The starting design is a nanobody that sits against a largely helical face of SufE, an iron-sulfur metabolism protein from Aliidiomarina.

Target sequence: MTWPTADEIQTSLQQANGWEARYRLLLQWARHLTAEDLAERSNDNYVDGCEAAVWLDYTVKSDATLYFQADSESRLIRGLLVVLFAPLQNQTPATIANFDFNAWLTTCQLTHQLTPSRTNGLYQITLRAQALSRSLQP

Starting nanobody: QVQLVEYGGGSVQAGGYLRLSCVASGSWDSLVLTGWYRQAPGKERELVASITDDGLTFYADSVKGRFTISRDNAKNTVYLQMNSLKPEDTAVYYCAAMSDDHDDYNYWGQGTQVTVSS

Backbone model:
Amino acid sequence: MTWPTADEIQTSLQQANGWEARYRLLLQWARHLTAEDLAERSNDNYVDGCEAAVWLDYTVKSDATLYFQADSESRLIRGLLVVLFAPLQNQTPATIANFDFNAWLTTCQLTHQLTPSRTNGLYQITLRAQALSRSLQP
Amino acid sequence: QVQLVEYGGGSVQAGGYLRLSCVASGSWDSLVLTGWYRQAPGKERELVASITDDGLTFYADSVKGRFTISRDNAKNTVYLQMNSLKPEDTAVYYCAAMSDDHDDYNYWGQGTQVTVSS
């Protein structure tokens, strides 16, 4: 299975009738995030500051775009990772470093449905992804 | 595989309370979403409440503040506490669950009747 596109995610979340339907979409998308996408769970790829454990890694493709790998102990967080990284997959480090995650989550209608601790955890993940992308720029 | 069995249905007067139990047998740990639907005669089955495997809850607007869903992992059971019952709550209540290898609810119980008389 492949990651949903950002457009597919936005459309599905905006069309969902109520927040239980949105959480079912997150759980469905979590099925697409498999352990095979992340080579290992290690201290080096662990993202500190999240309520549940999260691991983040990446591959630089031959065309100089990035492909992120991520995992979490929480099935809901795995679904949120699919949403967070869909617009970043196969993008350049510069595009990722300048990406407006707050605008993206607002477009997806997810910001008001998350607890403060989950919102902060997602922010730490975005900070980590953008820091990695800045380090890969000349 | 999972089998779901509902308990606790019955008849009560308006303003009363009931507690429904849904006992799961089989692969409890594979369930990512468990909840309750209800169906009144001539109506479509509707969501009442659901709970994720990590404890996040959802409620239909019509039951919010009156019903509470909870789960007990030691007993593989999901509960629905129904307070301040109204005649409009009269329906067959179905336990439902979604496993992590499916895209929608794929396990359903046989249903238990709840009747609220005025």
């Amino acid at each position: 299975m492949t990651w949903p596109t950002a457009d597919e995610i936005q459309t599905s979340l905006q069309q969902a009738n109520g927040w239980e339907a949105r959480y079912r979409l997150l759980l469905q998308w979590a099925r697409h995030l498999t352990a095979e996408d992340l080579a290992e769970r290690s201290n080096d790829n662990y993202v500190d500051g999240c309520e549940a454990a999260v691991w983040l890694d990446y591959t630089v493709k031959s065309d100089a775009t990035l492909y992120f790998q991520a995992d979490s102990e929480s099935r809901l967080i795995r679904g949120l990772l699919v949403v967070l990284f869909a617009p970043l997959q196969n993008q350049t480090p510069a595009t990722i470093a300048n990406f407006d995650f707050n605008a993206w989550l607002t477009t997806c209608q997810l910001t008001h449905q998350l607890t403060p601790s989950r919102t902060n955890g997602l922010y730490q993940i975005t900070l980590r992804a953008q820091a990695l992308s800045r380090s890969l720029q000349p | 595989q999972v089998q779901l069995v509902e308990y606790g249905g019955g008849s009560v007067q308006a303003g009363g309370y009931l507690r429904l139990s849904c006992v799961a047998s089989g692969s409890w740990d594979s369930l990512v979403l468990t909840g309750w639907y209800r169906q009144a005669p001539g109506k479509e089955r509707e969501l009442v409440a659901s709970i994720t495997d990590d404890g996040l809850t959802f409620y239909a607007d019509s039951v919010k503040g009156r019903f509470t869903i909870s789960r007990d992992n030691a007993k593989n059971t999901v509960y629905l506490q129904m307070n301040s019952l109204k005649p409009e709550d009269t329906a067959v209540y179905y336990c439902a669950a979604m496993s992590d290898d499916h895209d929608d609810y794929n396990y359903w119980g046989q249903g238990t009747q709840v009747t609220v008389s005025s």

Residues are numbered sequentially along each chain, not by an antibody scheme. All structures and binding effects here are model predictions, and experiments might show otherwise.

All three binder loops take part. CDR1 lies against the target's Arg24, Leu27 and Arg75. CDR2 covers the target's Trp19, Glu20 and Tyr23 and reaches across to Ser74 and Arg75. CDR3, rich in aspartate, forms salt bridges with the target's Arg24 and Arg31.

## Mutant 1: Asp100Asn

Asp100, in the binder's CDR3, only grazes the target's Arg31 and Arg75. After Asp100Asn, the predicted affinity is about the same. The asparagine rests against Arg75, and losing the charge probably costs little because the aspartate had no firm salt bridge here. The edit is not kept.

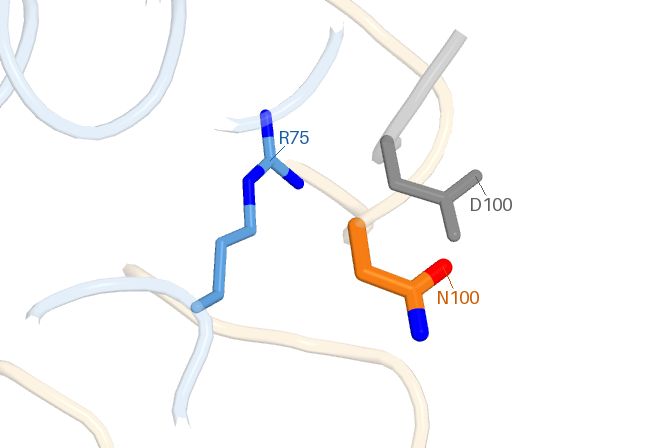
Asp100Asn beside the target's Arg75, with the old side chain in gray, the new one in orange and target residues in blue. Here and below, any dashes link polar atoms that lie close in one sampled model; the text goes by what most predictions agree on, which may be fewer bonds.

## Mutant 2: Leu33Tyr

The binder's Leu33, in CDR1, nestles against the target's Arg24 and Leu27. Leu33Tyr yields a binder expected to grip less firmly than the starting design. It has no reliable placement on the target, so its contacts can't be read. A rigid ring may be too bulky for the space leucine fills, and leucine stays.

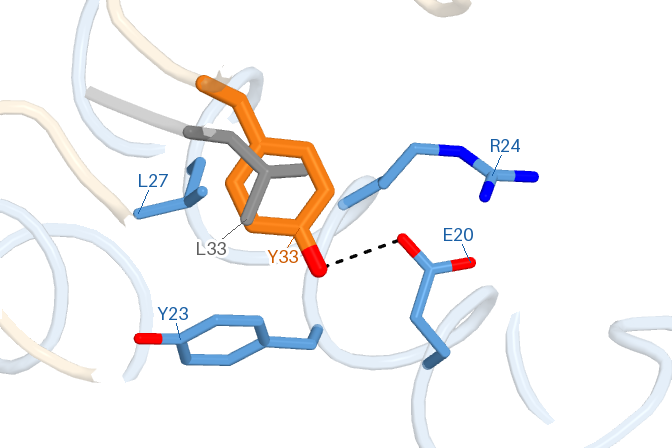
Leu33Tyr with the target's Glu20, Tyr23, Arg24 and Leu27.

## Mutant 3: Asp54Glu

Asp54, in the binder's CDR2, hydrogen-bonds to Ser74 in a target loop. The Asp54Glu variant gains predicted affinity. Glutamate keeps the bond and also lies against the serine, suggesting that its extra carbon gives a better reach with the same charge. Meanwhile, the binder's Met98 replaces its Tyr105 against the target's Arg24. This becomes the best design so far.

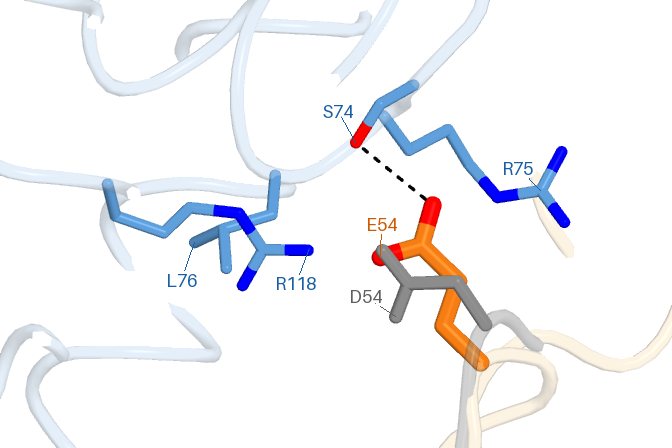
Asp54Glu with the target's Ser74, Arg75, Leu76 and Arg118.

## Mutant 4: Phe58Trp

The binder's Phe58, also in CDR2, spans the target's Trp19, Glu20 and Tyr23. The computed verdict on Phe58Trp is reduced binding. Tryptophan holds on to Trp19 and Glu20 but loses Tyr23, perhaps because the larger ring cannot settle at the same angle. A new salt bridge from the binder's Glu54 to the target's Arg118 does not compensate, and the edit is dropped.

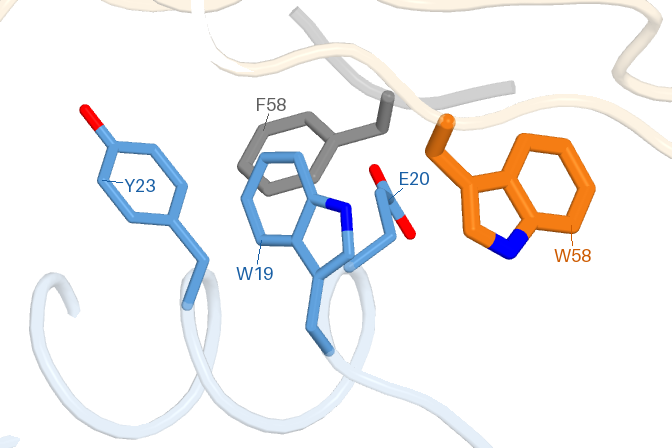
Phe58Trp with the target's Trp19, Glu20 and Tyr23.

## Mutant 5: Phe58Val

Here a small, branched side chain replaces the same ring. Applied to this binder, Phe58Val is predicted to be detrimental. Valine touches only the target's Trp19 and seems too short to cover the patch, so being hydrophobic is apparently not enough. Although the binder's Asp100 gains a salt bridge to the target's Arg75, phenylalanine stays.

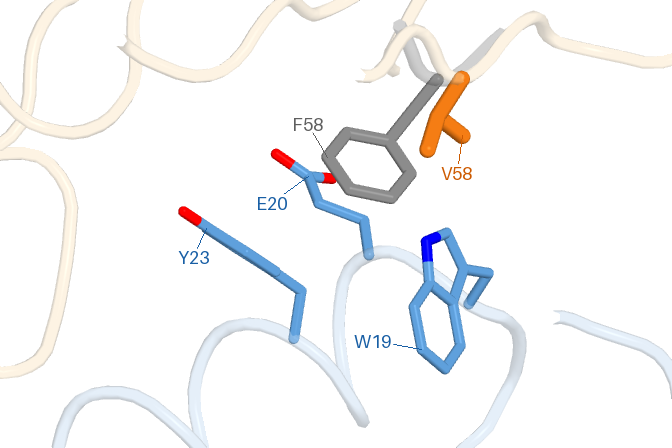
Phe58Val with the target's Trp19, Glu20 and Tyr23.

## Mutant 6: Phe58Gln

Glutamine offers the target's Trp19, Glu20 and Tyr23 a flexible, polar side chain in place of the ring. After Phe58Gln, the predicted affinity is far lower, and the binder's position becomes uncertain. An amide is probably a poor substitute for a flat, nonpolar face beside aromatic neighbours. The edit is discarded.

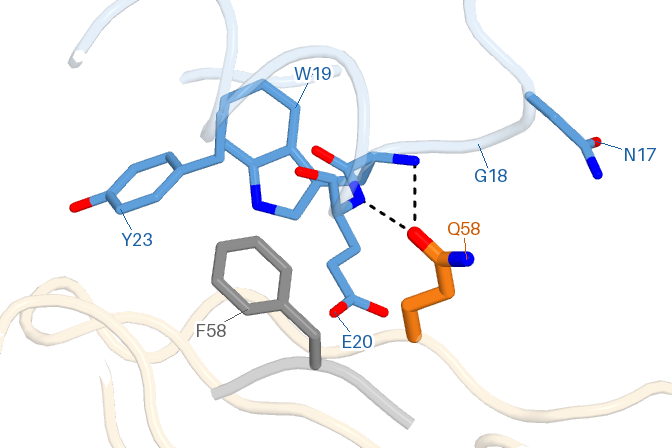
Phe58Gln with target residues Asn17 through Glu20 and Tyr23.

## Mutant 7: Ser50Ala/Leu56Phe/Phe58Leu/Asp104Leu

The binder's Ser50 brushes the target's Glu20, Leu56 leans on Trp19 and Tyr23 alongside Phe58, and Asp104 forms a salt bridge with Arg24. Together, the edits yield a binder expected to grip far less firmly than the best design so far. No dependable complex emerges. Losing the ring at 58 and the charge at 104 are both plausible causes, but their effects can't be separated from the rest. None is kept.

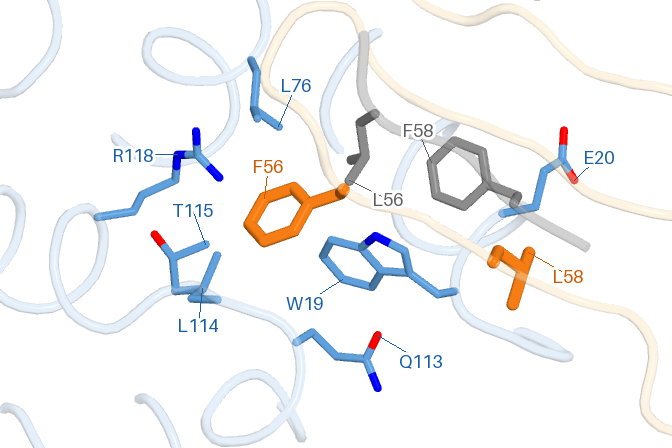
Leu56Phe and Phe58Leu amid target residues including Trp19, Glu20, Leu76 and Arg118.

## Mutant 8: Thr52Ser

Thr52, in the binder's CDR2, rests on the target's Tyr23. The Thr52Ser variant gains affinity in the prediction. Serine keeps that contact, and the binder's Leu33 now reaches Tyr23 too. Removing a methyl group may let the loops close more snugly around the tyrosine. The edit joins Asp54Glu in the best design so far.

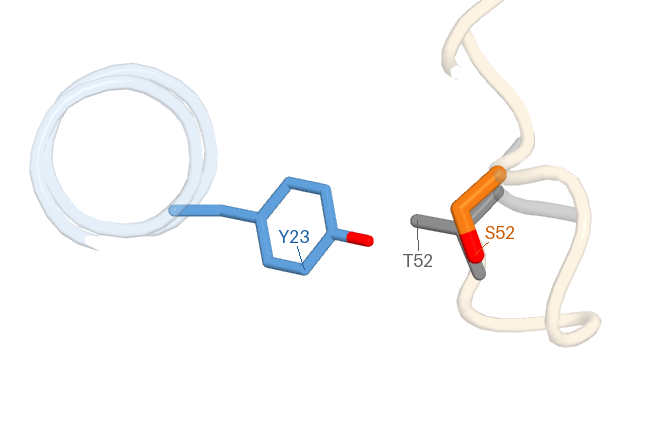
Thr52Ser beside the target's Tyr23.

## Mutant 9: Asp53Thr

The binder's Asp53 makes a salt bridge with the target's Arg75. The predicted verdict on Asp53Thr is greatly reduced binding. Threonine finds no lasting partner, and a new hydrogen bond from the binder's Glu54 to the target's Tyr23 does not make up for it. The charge pair with Arg75 looks like an anchor of the interface, and aspartate stays.

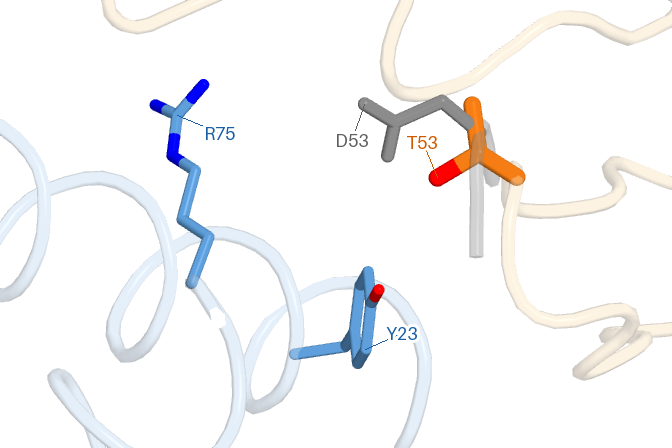
Asp53Thr with the target's Tyr23 and Arg75.

## Mutant 10: His102Ser

His102, in the binder's CDR3, hydrogen-bonds through its backbone to the target's Arg31. His102Ser is predicted to be roughly neutral for binding. Serine makes the same bond, which likely explains the tolerance, since a backbone contact needs no particular side chain. The binder's Glu54 also picks up a bond to the backbone of the target's Leu76, but the best design so far is unchanged.

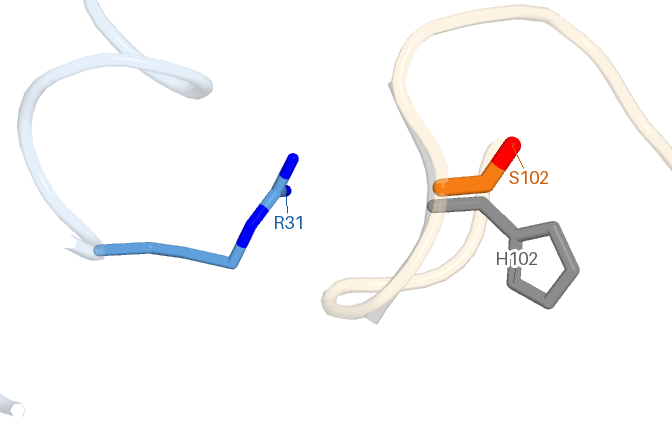
His102Ser beside the target's Arg31.

## Mutant 11: Glu54Val/Leu56Asp/Phe58Ile/Asp103Glu

By now the binder's Glu54 bonds to the target's Ser74 and the backbone of Arg75. Leu56 and Phe58 cover the patch around the target's Trp19 and Tyr23, while Asp103 touches Gln28 and pairs with Arg31. After these edits, the computed affinity is far lower, with no trustworthy pose. Stripping polar bonds from 54 while putting a charge beside the aromatic patch could well be costly, though no single edit can be blamed. All are dropped.

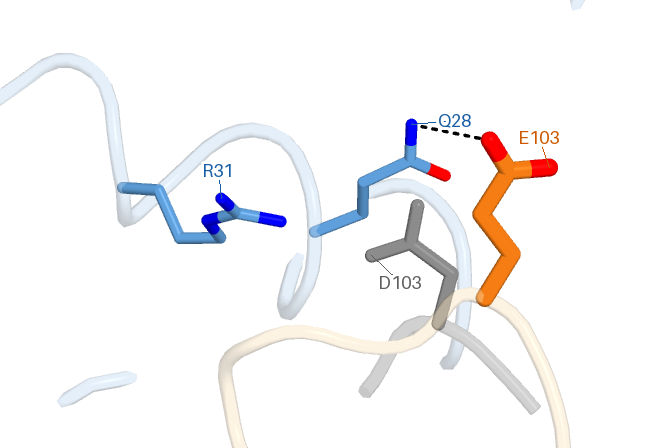
Asp103Glu with the target's Gln28 and Arg31.

## Mutant 12: Val32Ala/Leu56Ile/Met98Ile/His102Ser

The binder's Val32 touches the target's Arg75, Leu56 touches Trp19 and Tyr23, Met98 lies along Arg24, and His102 has its backbone bond to Arg31. This combination yields a binder predicted to grip more firmly than the best design so far.

Ala32 meets the target's Leu27 as well as Arg75, Ile56 keeps only Tyr23, Ile98 stays on Arg24, and Ser102 just skims Arg31. Elsewhere, the binder's Asp29 and Asp53 add contacts with Arg75, and Glu54 bonds to the backbone of Leu76. Compact side chains may let the binder seat more closely. His102Ser was neutral alone, and none of the others is isolated, so the credit goes to the set. All four are carried forward.

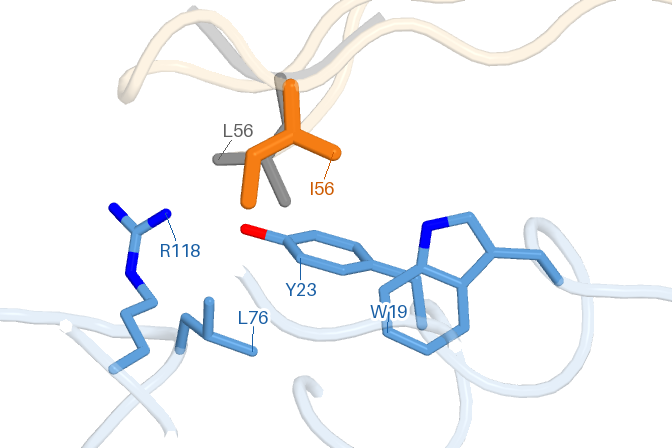
Leu56Ile with the target's Trp19, Tyr23, Leu76 and Arg118.

## Mutant 13: Phe58Asp

The binder's Phe58 still spans the target's Trp19, Glu20 and Tyr23. The Phe58Asp variant loses predicted affinity. Aspartate hydrogen-bonds to the backbone of Trp19 and Glu20 but gives up Tyr23, and the binder's Glu54 loses its bonds to the target's backbone at Arg75 and Leu76. A few new contacts nearby do not offset this. Again the ring's coverage seems hard to replace, and phenylalanine stays.

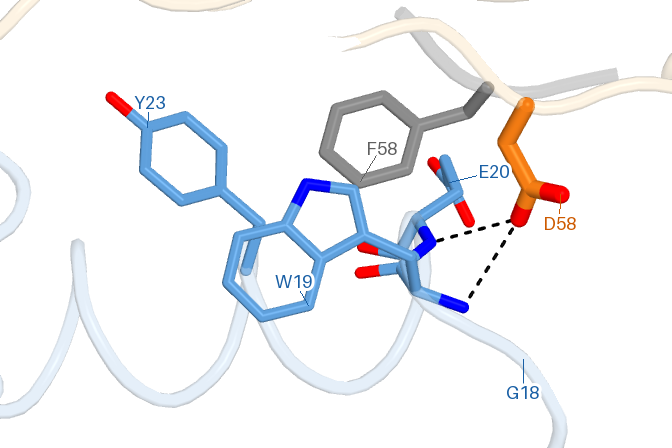
Phe58Asp with the target's Gly18, Trp19, Glu20 and Tyr23.

## Mutant 14: Ser50Leu/Ile98Pro/Asp101Leu/Ser102Met

The binder's Ile98 lies against the target's Arg24. Ser50 has only a glancing contact with Glu20, as Asp101 and Ser102 do with Arg31. The modelled verdict on this set is sharply reduced binding, with no convincing docked position. Proline might distort CDR3, or the larger nonpolar side chains might sit badly beside charged residues, but the cause is unresolved. None is kept.

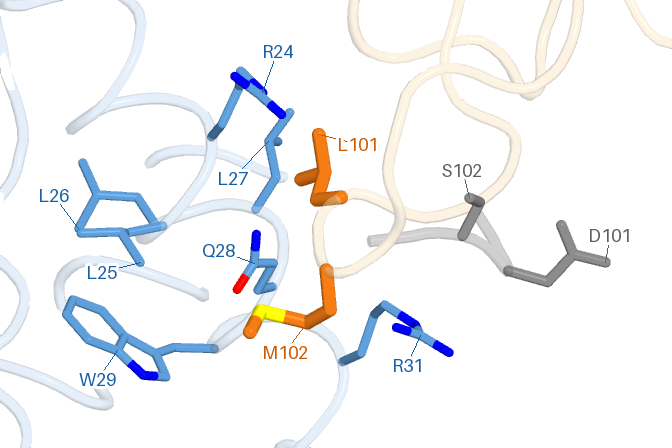
Asp101Leu and Ser102Met, laid onto the earlier design's pose, near target residues including Arg24, Gln28 and Arg31.

## Mutant 15: Leu31Ile

Leu31, in the binder's CDR1, is now only marginally in touch with the target's Arg75. Applied to this binder, Leu31Ile is predicted to be about neutral. Isoleucine is just as peripheral, which probably explains the result, although the binder's Leu33 regains the target's Leu27. Leucine stays.

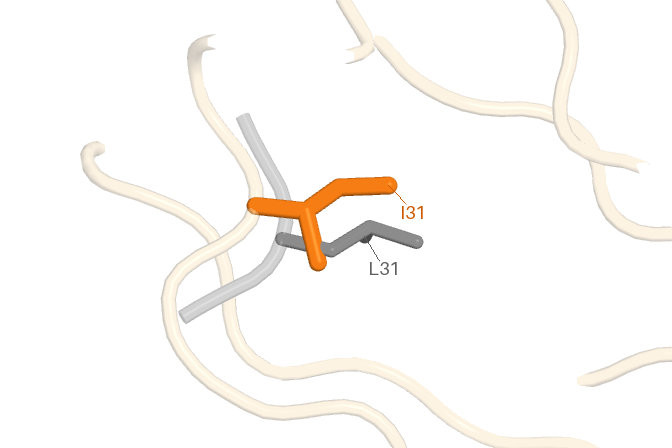
Leu31Ile, with no target residue close enough to be drawn.

## Mutant 16: Glu54Leu/Phe58Gly/Ser102Arg/Tyr105Phe

The binder's Glu54 bonds to the target's Ser74 and the backbone of Arg75 and Leu76, and pairs with Arg118. Phe58 covers the aromatic patch, Ser102 skims the target's Arg31, and Tyr105 bonds to Glu20 while resting on Arg24. After these edits, the expected affinity is far lower, and the binder cannot be placed with confidence. The set removes a carboxylate, a ring and a hydroxyl and adds positive charge near an arginine, any of which could contribute. It is discarded.

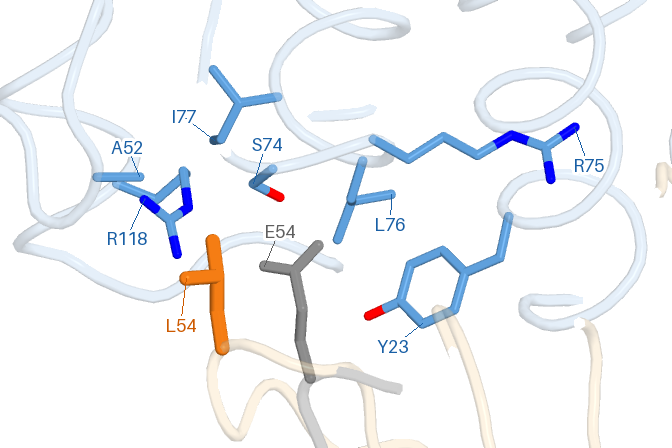
Glu54Leu amid target residues including Ser74, Arg75, Leu76 and Arg118.

## What this target wants

The best design overall is mutant 12, which differs from the start by Val32Ala/Thr52Ser/Asp54Glu/Leu56Ile/Met98Ile/His102Ser. Its predicted binding is far better than the starting design's, though the modelled interface is only moderately certain.

Final nanobody: QVQLVEYGGGSVQAGGYLRLSCVASGSWDSLALTGWYRQAPGKERELVASISDEGITFYADSVKGRFTISRDNAKNTVYLQMNSLKPEDTAVYYCAAISDDSDDYNYWGQGTQVTVSS

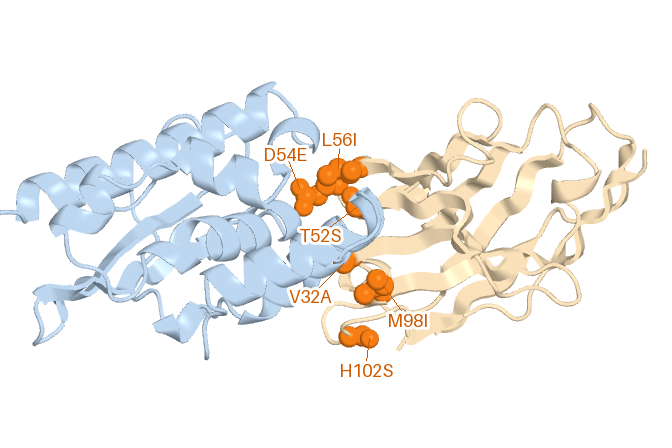
The final complex, with the target in pale blue, the binder in pale orange and side chains that differ from the start as orange spheres.

The predictions favor acidic side chains facing the target's arginines. The clearest cases are the binder's Asp53, paired with Arg75, and Glu54, which reaches the Ser74 loop and Arg118. Asp103 and Asp104 pair with the target's Arg31 and Arg24, though neither was edited alone.

Over the target's Trp19, Glu20 and Tyr23, they favor phenylalanine at binder position 58, where larger, smaller and polar replacements all fare worse. Nearby they favor modest side chains: serine at 52, leucine at 33 and, as a group, alanine at 32 with isoleucine at 56 and 98. Positions 31, 100 and 102 tolerate the single swaps tried. The changes to avoid, by these predictions, are removing the charge at 53, crowding position 33 with a ring and giving up the phenylalanine at 58.